# Edits to a minibinder against *Pyrococcus furiosus* acetate–CoA ligase II subunit beta

The target was acetate–CoA ligase [ADP-forming] II subunit beta from *Pyrococcus furiosus*.

Target sequence: MKGEALKIIEEVLAQGRTAMVEYEAKQVLKAYGLPVPEEKLAKTLDEALKYAEEIGYPVAMKLMSPQILHKSDAKVVMLNIKSPEELKKKWEEIHENARKYRPDAEIFGVLIAPMLKPGREVIIGVTEDPQFGHAIMFGLGGIFVEILKDVTFRIIPITEKDARKMITEIKAYPILAGARGEEPADIEAIVDMLLKVSKLVDDLKDYIKEMDLNPVFVYRKGEGAVVVDARIILKG

Starting minibinder: MNQAEVIEFYARLAKEAGLEISEVKILVIVALTQQAVDHDDDEAIDEIIESVRESDKSERQKRFLVEMVRDYAEYVREENRR

Folding the sequences together gives this model.
């Protein structure tokens, strides 16, 4: 766990970078058993076609560049690619869009990912206070966090009791629990993720400045969760 | 009130009192206080207060934060009894 993650982090720092690209961040998460999709970094069109067949259409493509971290602004996320022919066209488009947005961007490759079924969106965040250490944050996605500020915090490391209270203390908890006959979300998956993030950040506290898992899709009880987007900022 | 509303409440009080205290500092101290109470750890409460008193903040800022810790700790104790 720690050794594998630290190797990735040290390589990023050796390049003089502190903001990890999404692929690198997800490999760190995977080292700690956090649920990331089966994704592969393609450096050529031929690799992308091969990986898409292995993963299974429909796929998504996301450009990986250390100079292009806000991928939506640069229009370098391509969704619902249903065939090799469509993939080839979107491969050309994603690279053209990257060049238009940042002509001198270094392109690490294109992340080939499965199209994930929608789930209940949640956010797990981490920030650091120099005096008191890392705070972990939990909330529902969208307006619940952005407008209603319906979030909870604890200081890492957290216990299982802490993780469960973080979840139940948000005002929107009944939505997760299946109020009015809706299927409950997989609360146990959220607890497990909070504990794993806590362990990851505690093990690597000398290296991690910030983390943002946004969104995480949480499925029905017993069906798990998956990290859709991830960002990690390292201490320089 | 949930934790986020508590953080916003204290941030607003600090602003109204003319105190320069970041919302991040308030949220971290609120989170630590909650954990200390949830763990029945009165020594941790004293450690939080000591850390505030040893900081580079002004005496007015320290008094505000110490009162916040004590008030919020009592609030969490009451909520945990329900």
């Amino acid at each position: 766990m720690k050794g594998e993650a630290l190797k990735i982090i040290e390589e990023v720092l050796a390049q003089g970078r502190t903001a990890m690209v999404e692929y690198e961040a997800k490999q760190v998460l995977k080292a700690y058993g956090l649920p990331v999709p089966e994704e592969k970094l393609a450096k050529t069109l031929d690799e992308a076609l091969k990986y898409a067949e292995e993963i299974g259409y429909p796929v998504a493509m996301k450009l990986m560049s250390p100079q292009i971290l806000h991928k939506s602004d640069a229009k370098v996320v391509m969704l619902n690619i249903k065939s090799p022919e469509e993939l080839k066209k979107k491969w050309e488009e994603i690279h053209e869009n990257a060049r238009k947005y940042r002509p001198d961007a270094e392109i690490f490759g294109v992340l080939i990912a499965p199209m994930l079924k929608p789930g209940r969106e949640v956010i797990i965040g981490v920030t650091e206070d120099p005096q008191f250490g890392h705070a972990i944050m939990f909330g529902l996605g969208g307006i619940f966090v952005e407008i209603l500020k319906d979030v909870t915090f604890r200081i890492i490391p957290i216990t299982e009791k802490d993780a469960r209270k973080m979840i139940t203390e948000i005002k929107a908890y009944p939505i997760l629990a299946g109020a009015r006959g809706e299927e409950p979300a997989d609360i146990e998956a959220i607890v497990d993720m909070l504990l794993k993030v806590s362990k990851l950040v505690d093990d690597l506290k000398d290296y991690i400045k910030e983390m943002d898992l946004n969104p995480v899709f949480v499925y029905r009880k017993g069906e798990g969760a998956v990290v859709v987007d991830a960002r990690i900022i390292l201490k320089g | 009130m949930n934790q986020a509303e508590v953080i916003e409440f204290y941030a607003r009080l600090a602003k109204e009192a003319g105190l320069e205290i970041s919302e991040v500092k308030i949220l971290v101290i609120v989170a630590l206080t909650q954990q200390a109470v949830d763990h029945d750890d009165d020594e941790a409460i004293d450690e939080i207060i000591e850390s505030v008193r040893e900081s580079d903040k002004s005496e007015r800022q320290k008094r505000f934060l110490v009162e916040m810790v004590r008030d919020y700790a009592e609030y969490v104790r009451e909520e945990n009894r329900r």

All structures and binding effects were predicted from computer models, and none was measured.

## Lys25Tyr and Ala31Asp

The Lys25Tyr/Ala31Asp mutant was predicted to lose much of the starting design's affinity and was discarded. Binder Lys25 and Ala31 both lay in helix 2. The lysine had formed a salt bridge with target Asp129 and a hydrogen bond with target Gln131, while the alanine had nestled against target Phe153, Arg154 and Ile155. The mutant could not be placed reliably, so its contacts were unknown. Losing the charge pair, burying a carboxylate beside hydrophobic side chains, or both may have been responsible.

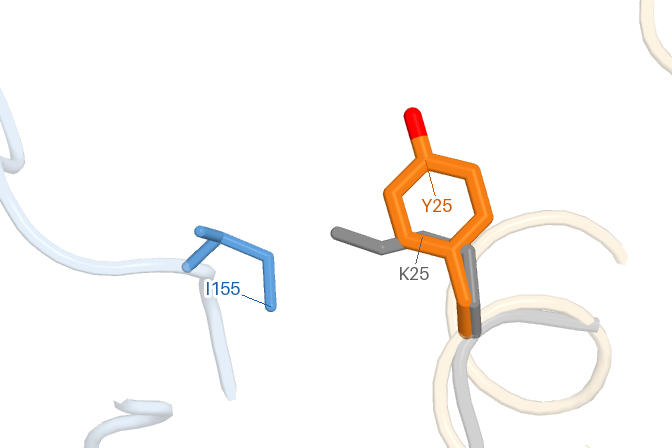
Lys25Tyr near target Ile155, with the old binder laid onto the new pose (old side chain gray, new side chain orange, target residues blue). Dashes in these pictures mark polar contacts in a single prediction; the text counts only contacts that most of the models share.

## Gln35Trp and Ser51Gln

For Gln35Trp with Ser51Gln, predicted affinity was essentially flat, and the starting design was retained. In binder helix 2, Trp35 still lay against target Ile155 but lacked the glutamine's hydrogen bond to that residue's backbone and its contact with target Arg154. In helix 3, Gln51 preserved the serine's backbone hydrogen bond with target Gln131 and its contact with Phe132. New packing elsewhere may have offset the losses.

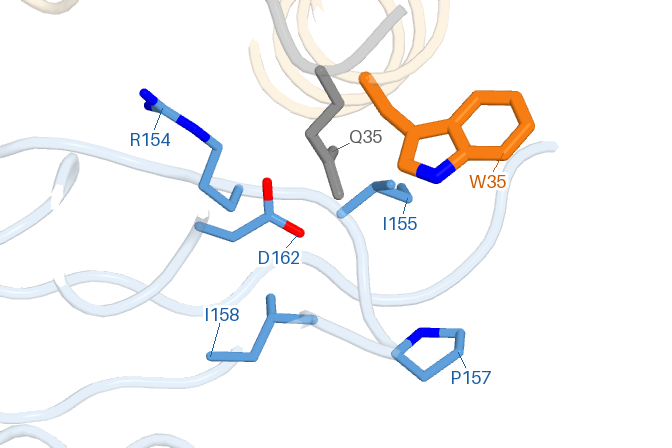
Gln35Trp with target Arg154, Ile155, Pro157, Ile158 and Asp162.

## Gln3Ser and Asn80Gln

Swapping in Gln3Ser and Asn80Gln gave a weaker predicted binder, and neither edit was kept. In binder helix 1, Ser3 still touched target Phe153 but lost the hydrogen bond to its backbone, probably because serine is shorter. In helix 4, Gln80 only grazed target Lys165, to which the asparagine had hydrogen-bonded. Either loss could have contributed.

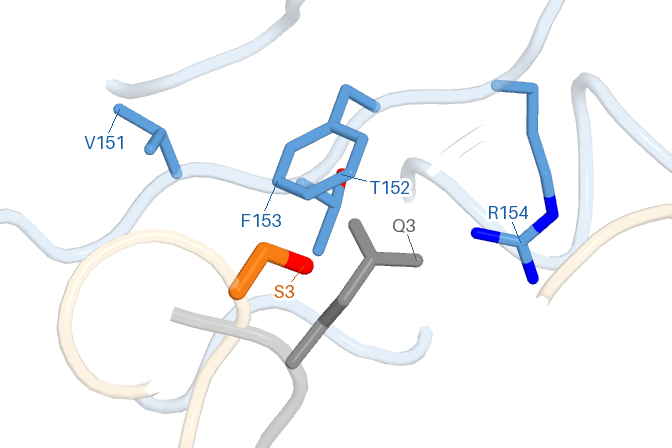
Gln3Ser with target Val151, Thr152, Phe153 and Arg154.

## Ser51Val

In the Ser51Val mutant, modelled recognition of the target was about the same, so the edit was not adopted. Binder Val51 stayed against target Phe132 but lost the backbone hydrogen bond with target Gln131. That bond may have contributed little, or a more hydrophobic contact with the ring may have compensated.

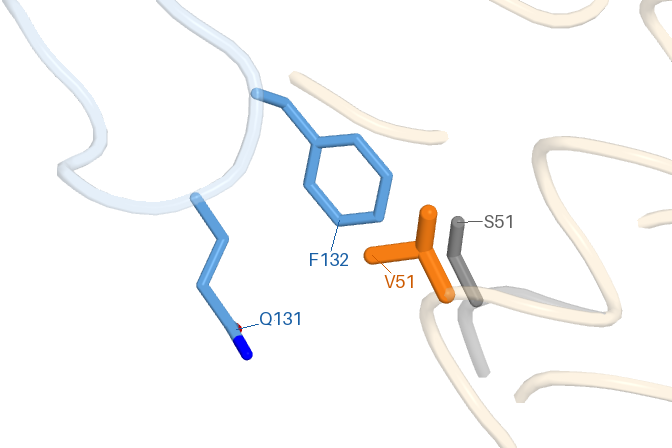
Ser51Val with target Gln131 and Phe132.

## Ala4Ile and Asp38Tyr

Once Ala4Ile and Asp38Tyr were made, the binder was predicted to grip far more loosely than the starting design, and both were dropped. In helix 1, Ile4 kept the contact with target Val151 and added one with Lys149. In helix 2, Asp38 had formed salt bridges with target Arg154 and Lys165 and a backbone hydrogen bond with Lys161. Tyrosine gave these up, lying against target Arg154, Lys165 and Glu169 and hydrogen-bonding to the last. The lost charge pairing was a plausible cause, although the edits were not separated.

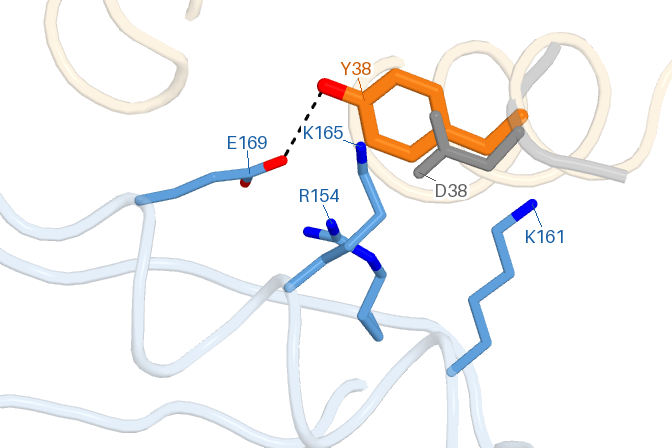
Asp38Tyr with target Arg154, Lys161, Lys165 and Glu169.

## Glu8Asn and Leu27Ile

The Glu8Asn/Leu27Ile mutant's predicted affinity increased slightly, making it the best design so far. Binder position 8, in helix 1, had no stable target contact before or after, and position 27, in helix 2, rested on target Phe153 with either side chain. These contacts did not explain the gain.

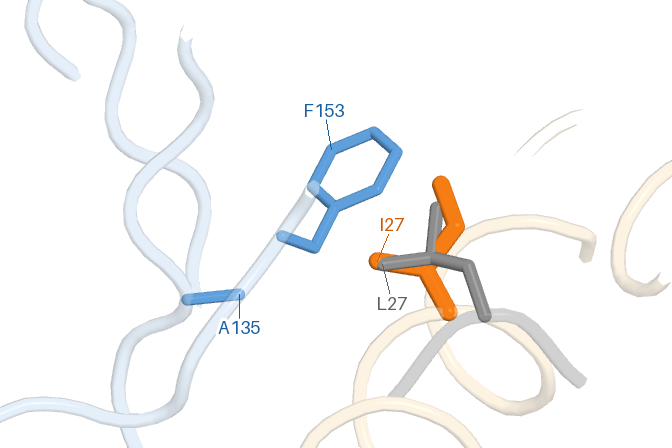
Leu27Ile with target Ala135 and Phe153.

## His39Tyr

The His39Tyr mutant was predicted to gain affinity over the best design so far, and the edit was carried forward. In binder helix 2, His39 had hydrogen-bonded to target Asp162. Tyrosine kept that bond, packed against the same aspartate and added a hydrogen bond to target Thr159. Its longer, hydroxyl-tipped side chain apparently spanned this polar site more fully.

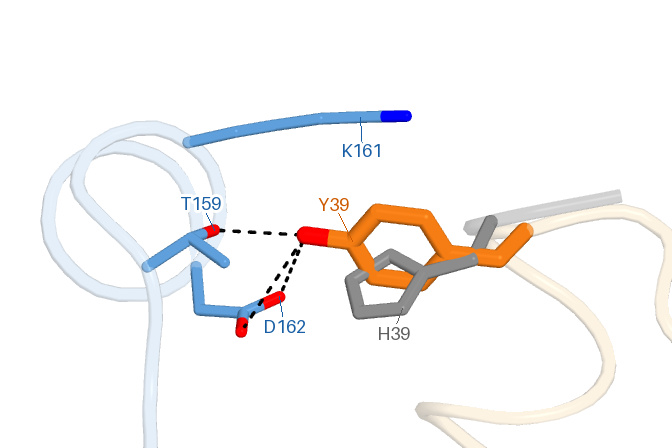
His39Tyr with target Thr159, Lys161 and Asp162.

## Val52Ile

For Val52Ile, computed affinity stayed roughly level, and the edit was not kept. In binder helix 3, Val52 had packed against target Phe132, whereas isoleucine only brushed target Gln131 and Phe132. The extra carbon did not bring closer packing.

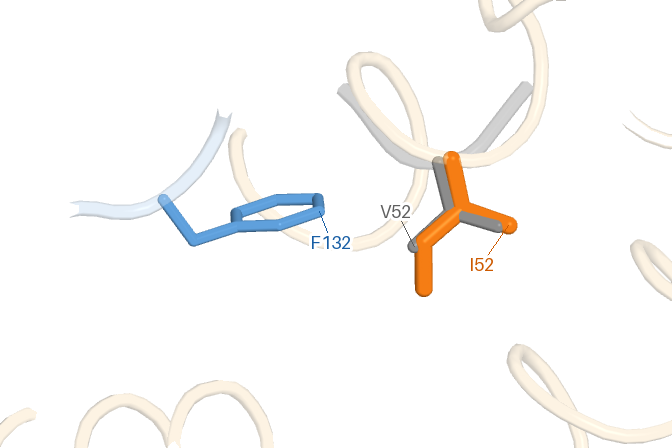
Val52Ile with target Phe132.

## Ala17Arg and Val52Ile

Introducing Ala17Arg together with Val52Ile gave a slightly stronger predicted binder, which became the best design so far. Binder Ile52 again made only glancing contact with target Phe132, and position 17, in helix 1, had no lasting target contact as alanine or arginine. Because Val52Ile alone had been neutral in the same background, the gain probably depended on Arg17, though the contacts did not show how.

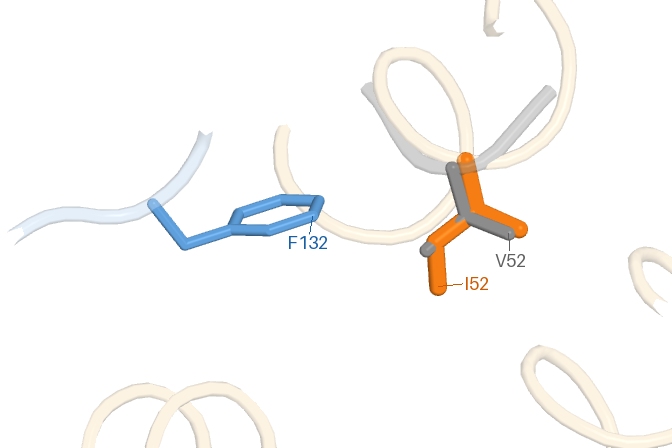
Val52Ile in the double mutant, with target Phe132.

## Glu23Phe

In the Glu23Phe mutant, predicted recognition was slightly better, and the edit was retained. Glu23, in binder helix 2, had made no persistent target contact, but phenylalanine lay against Glu146 and Leu148 in a target loop. Binder Ile7 also reached target Leu148, while binder Asn8 met target Ile147 and hydrogen-bonded to the Leu148 backbone. An uncharged ring probably suited this partly hydrophobic, acidic loop better than a carboxylate did.

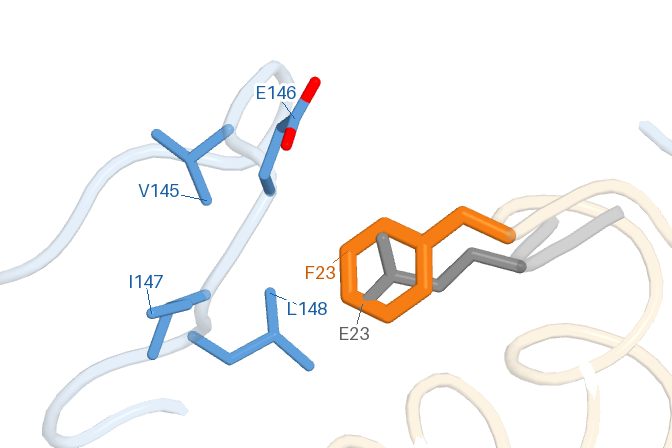
Glu23Phe with target Val145, Glu146, Ile147 and Leu148.

## Lys25His and Ile52Trp

With Lys25His and Ile52Trp in place, the binder was expected to hold the target more loosely than the best design so far, and both edits were rejected. Binder His25 replaced the salt bridge to target Asp129 with a hydrogen bond and lay against target Asp129, Gln131 and Phe132. Binder Trp52 remained in contact with target Phe132 and hydrogen-bonded to Gln131, but its neighbour Ser51 lost contact with both. The missing charge or crowding by the indole could have outweighed the added contacts.

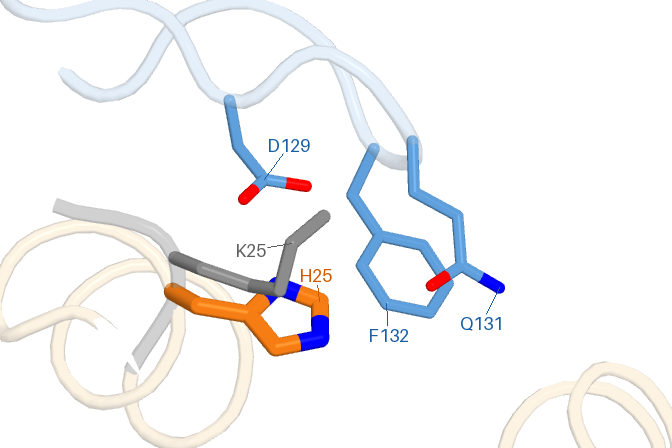
Lys25His with target Asp129, Gln131 and Phe132.

## Val24Pro

The Val24Pro mutant's predicted affinity was roughly maintained, and valine stayed. In binder helix 2, Val24 had rested on target Thr127, whereas proline only skimmed target Thr127, Glu128 and Asp129. Binder Ile27 and Val28 gained contacts with that strand, perhaps compensating. Proline may have been tolerated because it sat early in the helix, where its missing amide hydrogen matters less.

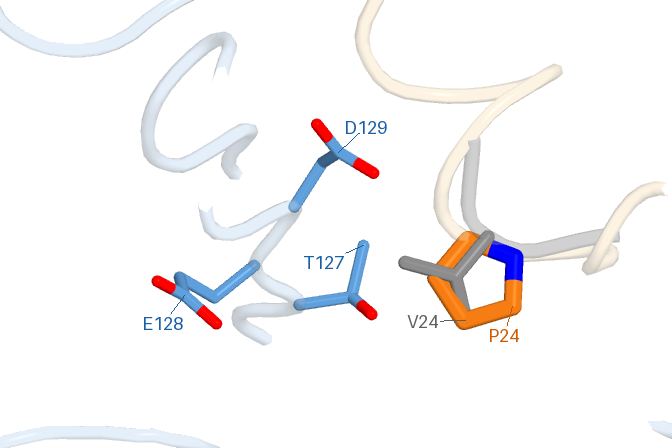
Val24Pro with target Thr127, Glu128 and Asp129.

## Ile29Tyr

The Ile29Tyr mutant was predicted to lose a great deal of affinity and was discarded. In binder helix 2, Ile29 had packed against target Phe132. Modelling gave no dependable arrangement of the mutant complex, so the tyrosine's contacts could not be assigned. Its ring may have been too bulky for the interface or for the binder's own fold.

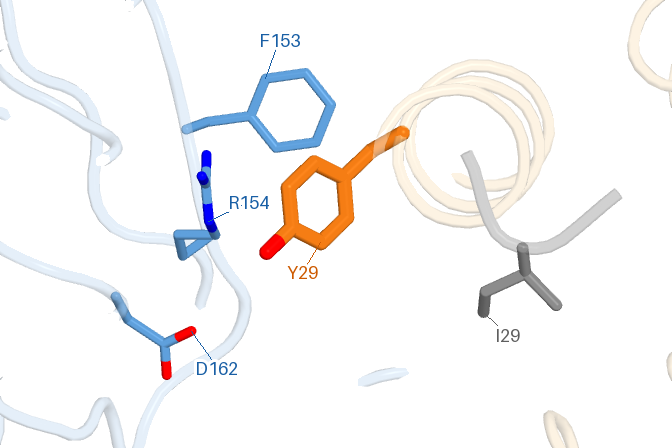
Ile29Tyr, with the old binder laid onto the new pose and target Phe153, Arg154 and Asp162 drawn.

## Asn80Gln

For Asn80Gln alone, predicted affinity was about level with the best design so far, and asparagine was kept. The hydrogen bond from binder position 80 to target Lys165 again gave way to a marginal contact, so it appeared dispensable. This pointed to Gln3Ser as the likelier cause of the Gln3Ser/Asn80Gln decline, although the backgrounds differed.

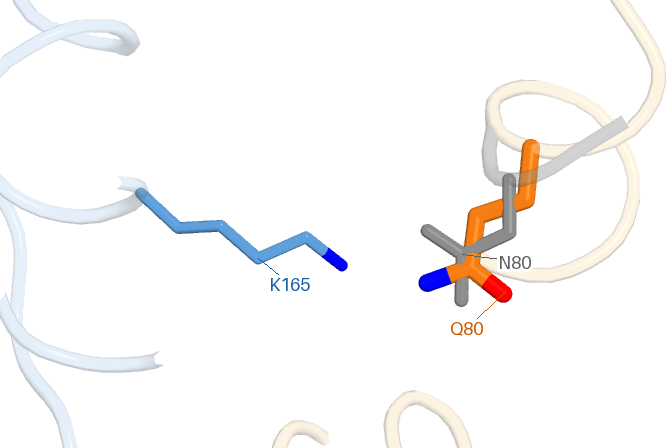
Asn80Gln with target Lys165.

## The final design

The best design overall carried Glu8Asn, Ala17Arg, Glu23Phe, Leu27Ile, His39Tyr and Val52Ile. It was predicted to bind far better than the starting design, and its interface was modelled with confidence.

Final sequence: MNQAEVINFYARLAKERGLEISFVKIIVIVALTQQAVDYDDDEAIDEIIESIRESDKSERQKRFLVEMVRDYAEYVREENRR

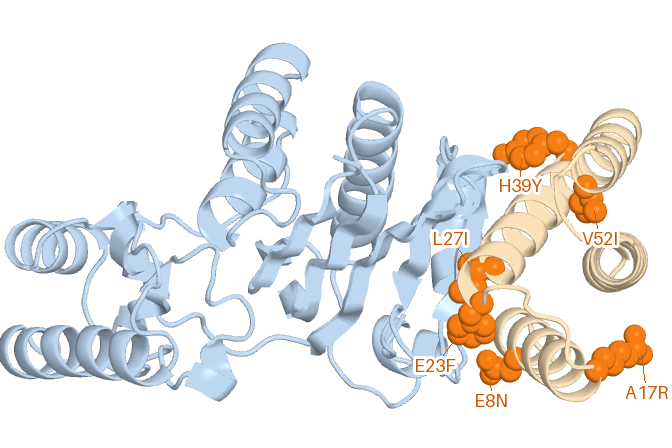
The final complex, with the target pale blue, the binder pale orange and side chains that differ from the start as orange spheres.

## What the predictions favored

Binder helix 2 carried most of the modelled interface. Its Ile27, Val28, Ile29, Ala31 and Leu32 covered a hydrophobic surface formed by target Phe132, Phe153 and Ile155, where the predictions favored keeping compact aliphatic side chains. Complementary charges flanked this patch, with binder Lys25 facing target Asp129 and binder Asp38 facing target Arg154 and Lys165. In helix 1, Gln3 was long enough to hydrogen-bond to the target Phe153 backbone. Support for binder positions 3, 25, 31 and 38 came only from double mutants.

Predicted gains that the contacts could explain came at the edges of the patch. The clearest was from tyrosine at binder position 39, bridging target Thr159 and Asp162, and a slight one came from phenylalanine at 23, against the target loop around Leu148. Binder positions 24, 51 and 80 tolerated their single edits without benefit. The predictions argued against tyrosine at binder position 29 and, less certainly, against aspartate at 31, tryptophan at 52, a shorter side chain at 3, or removal of the charge at 25 or 38.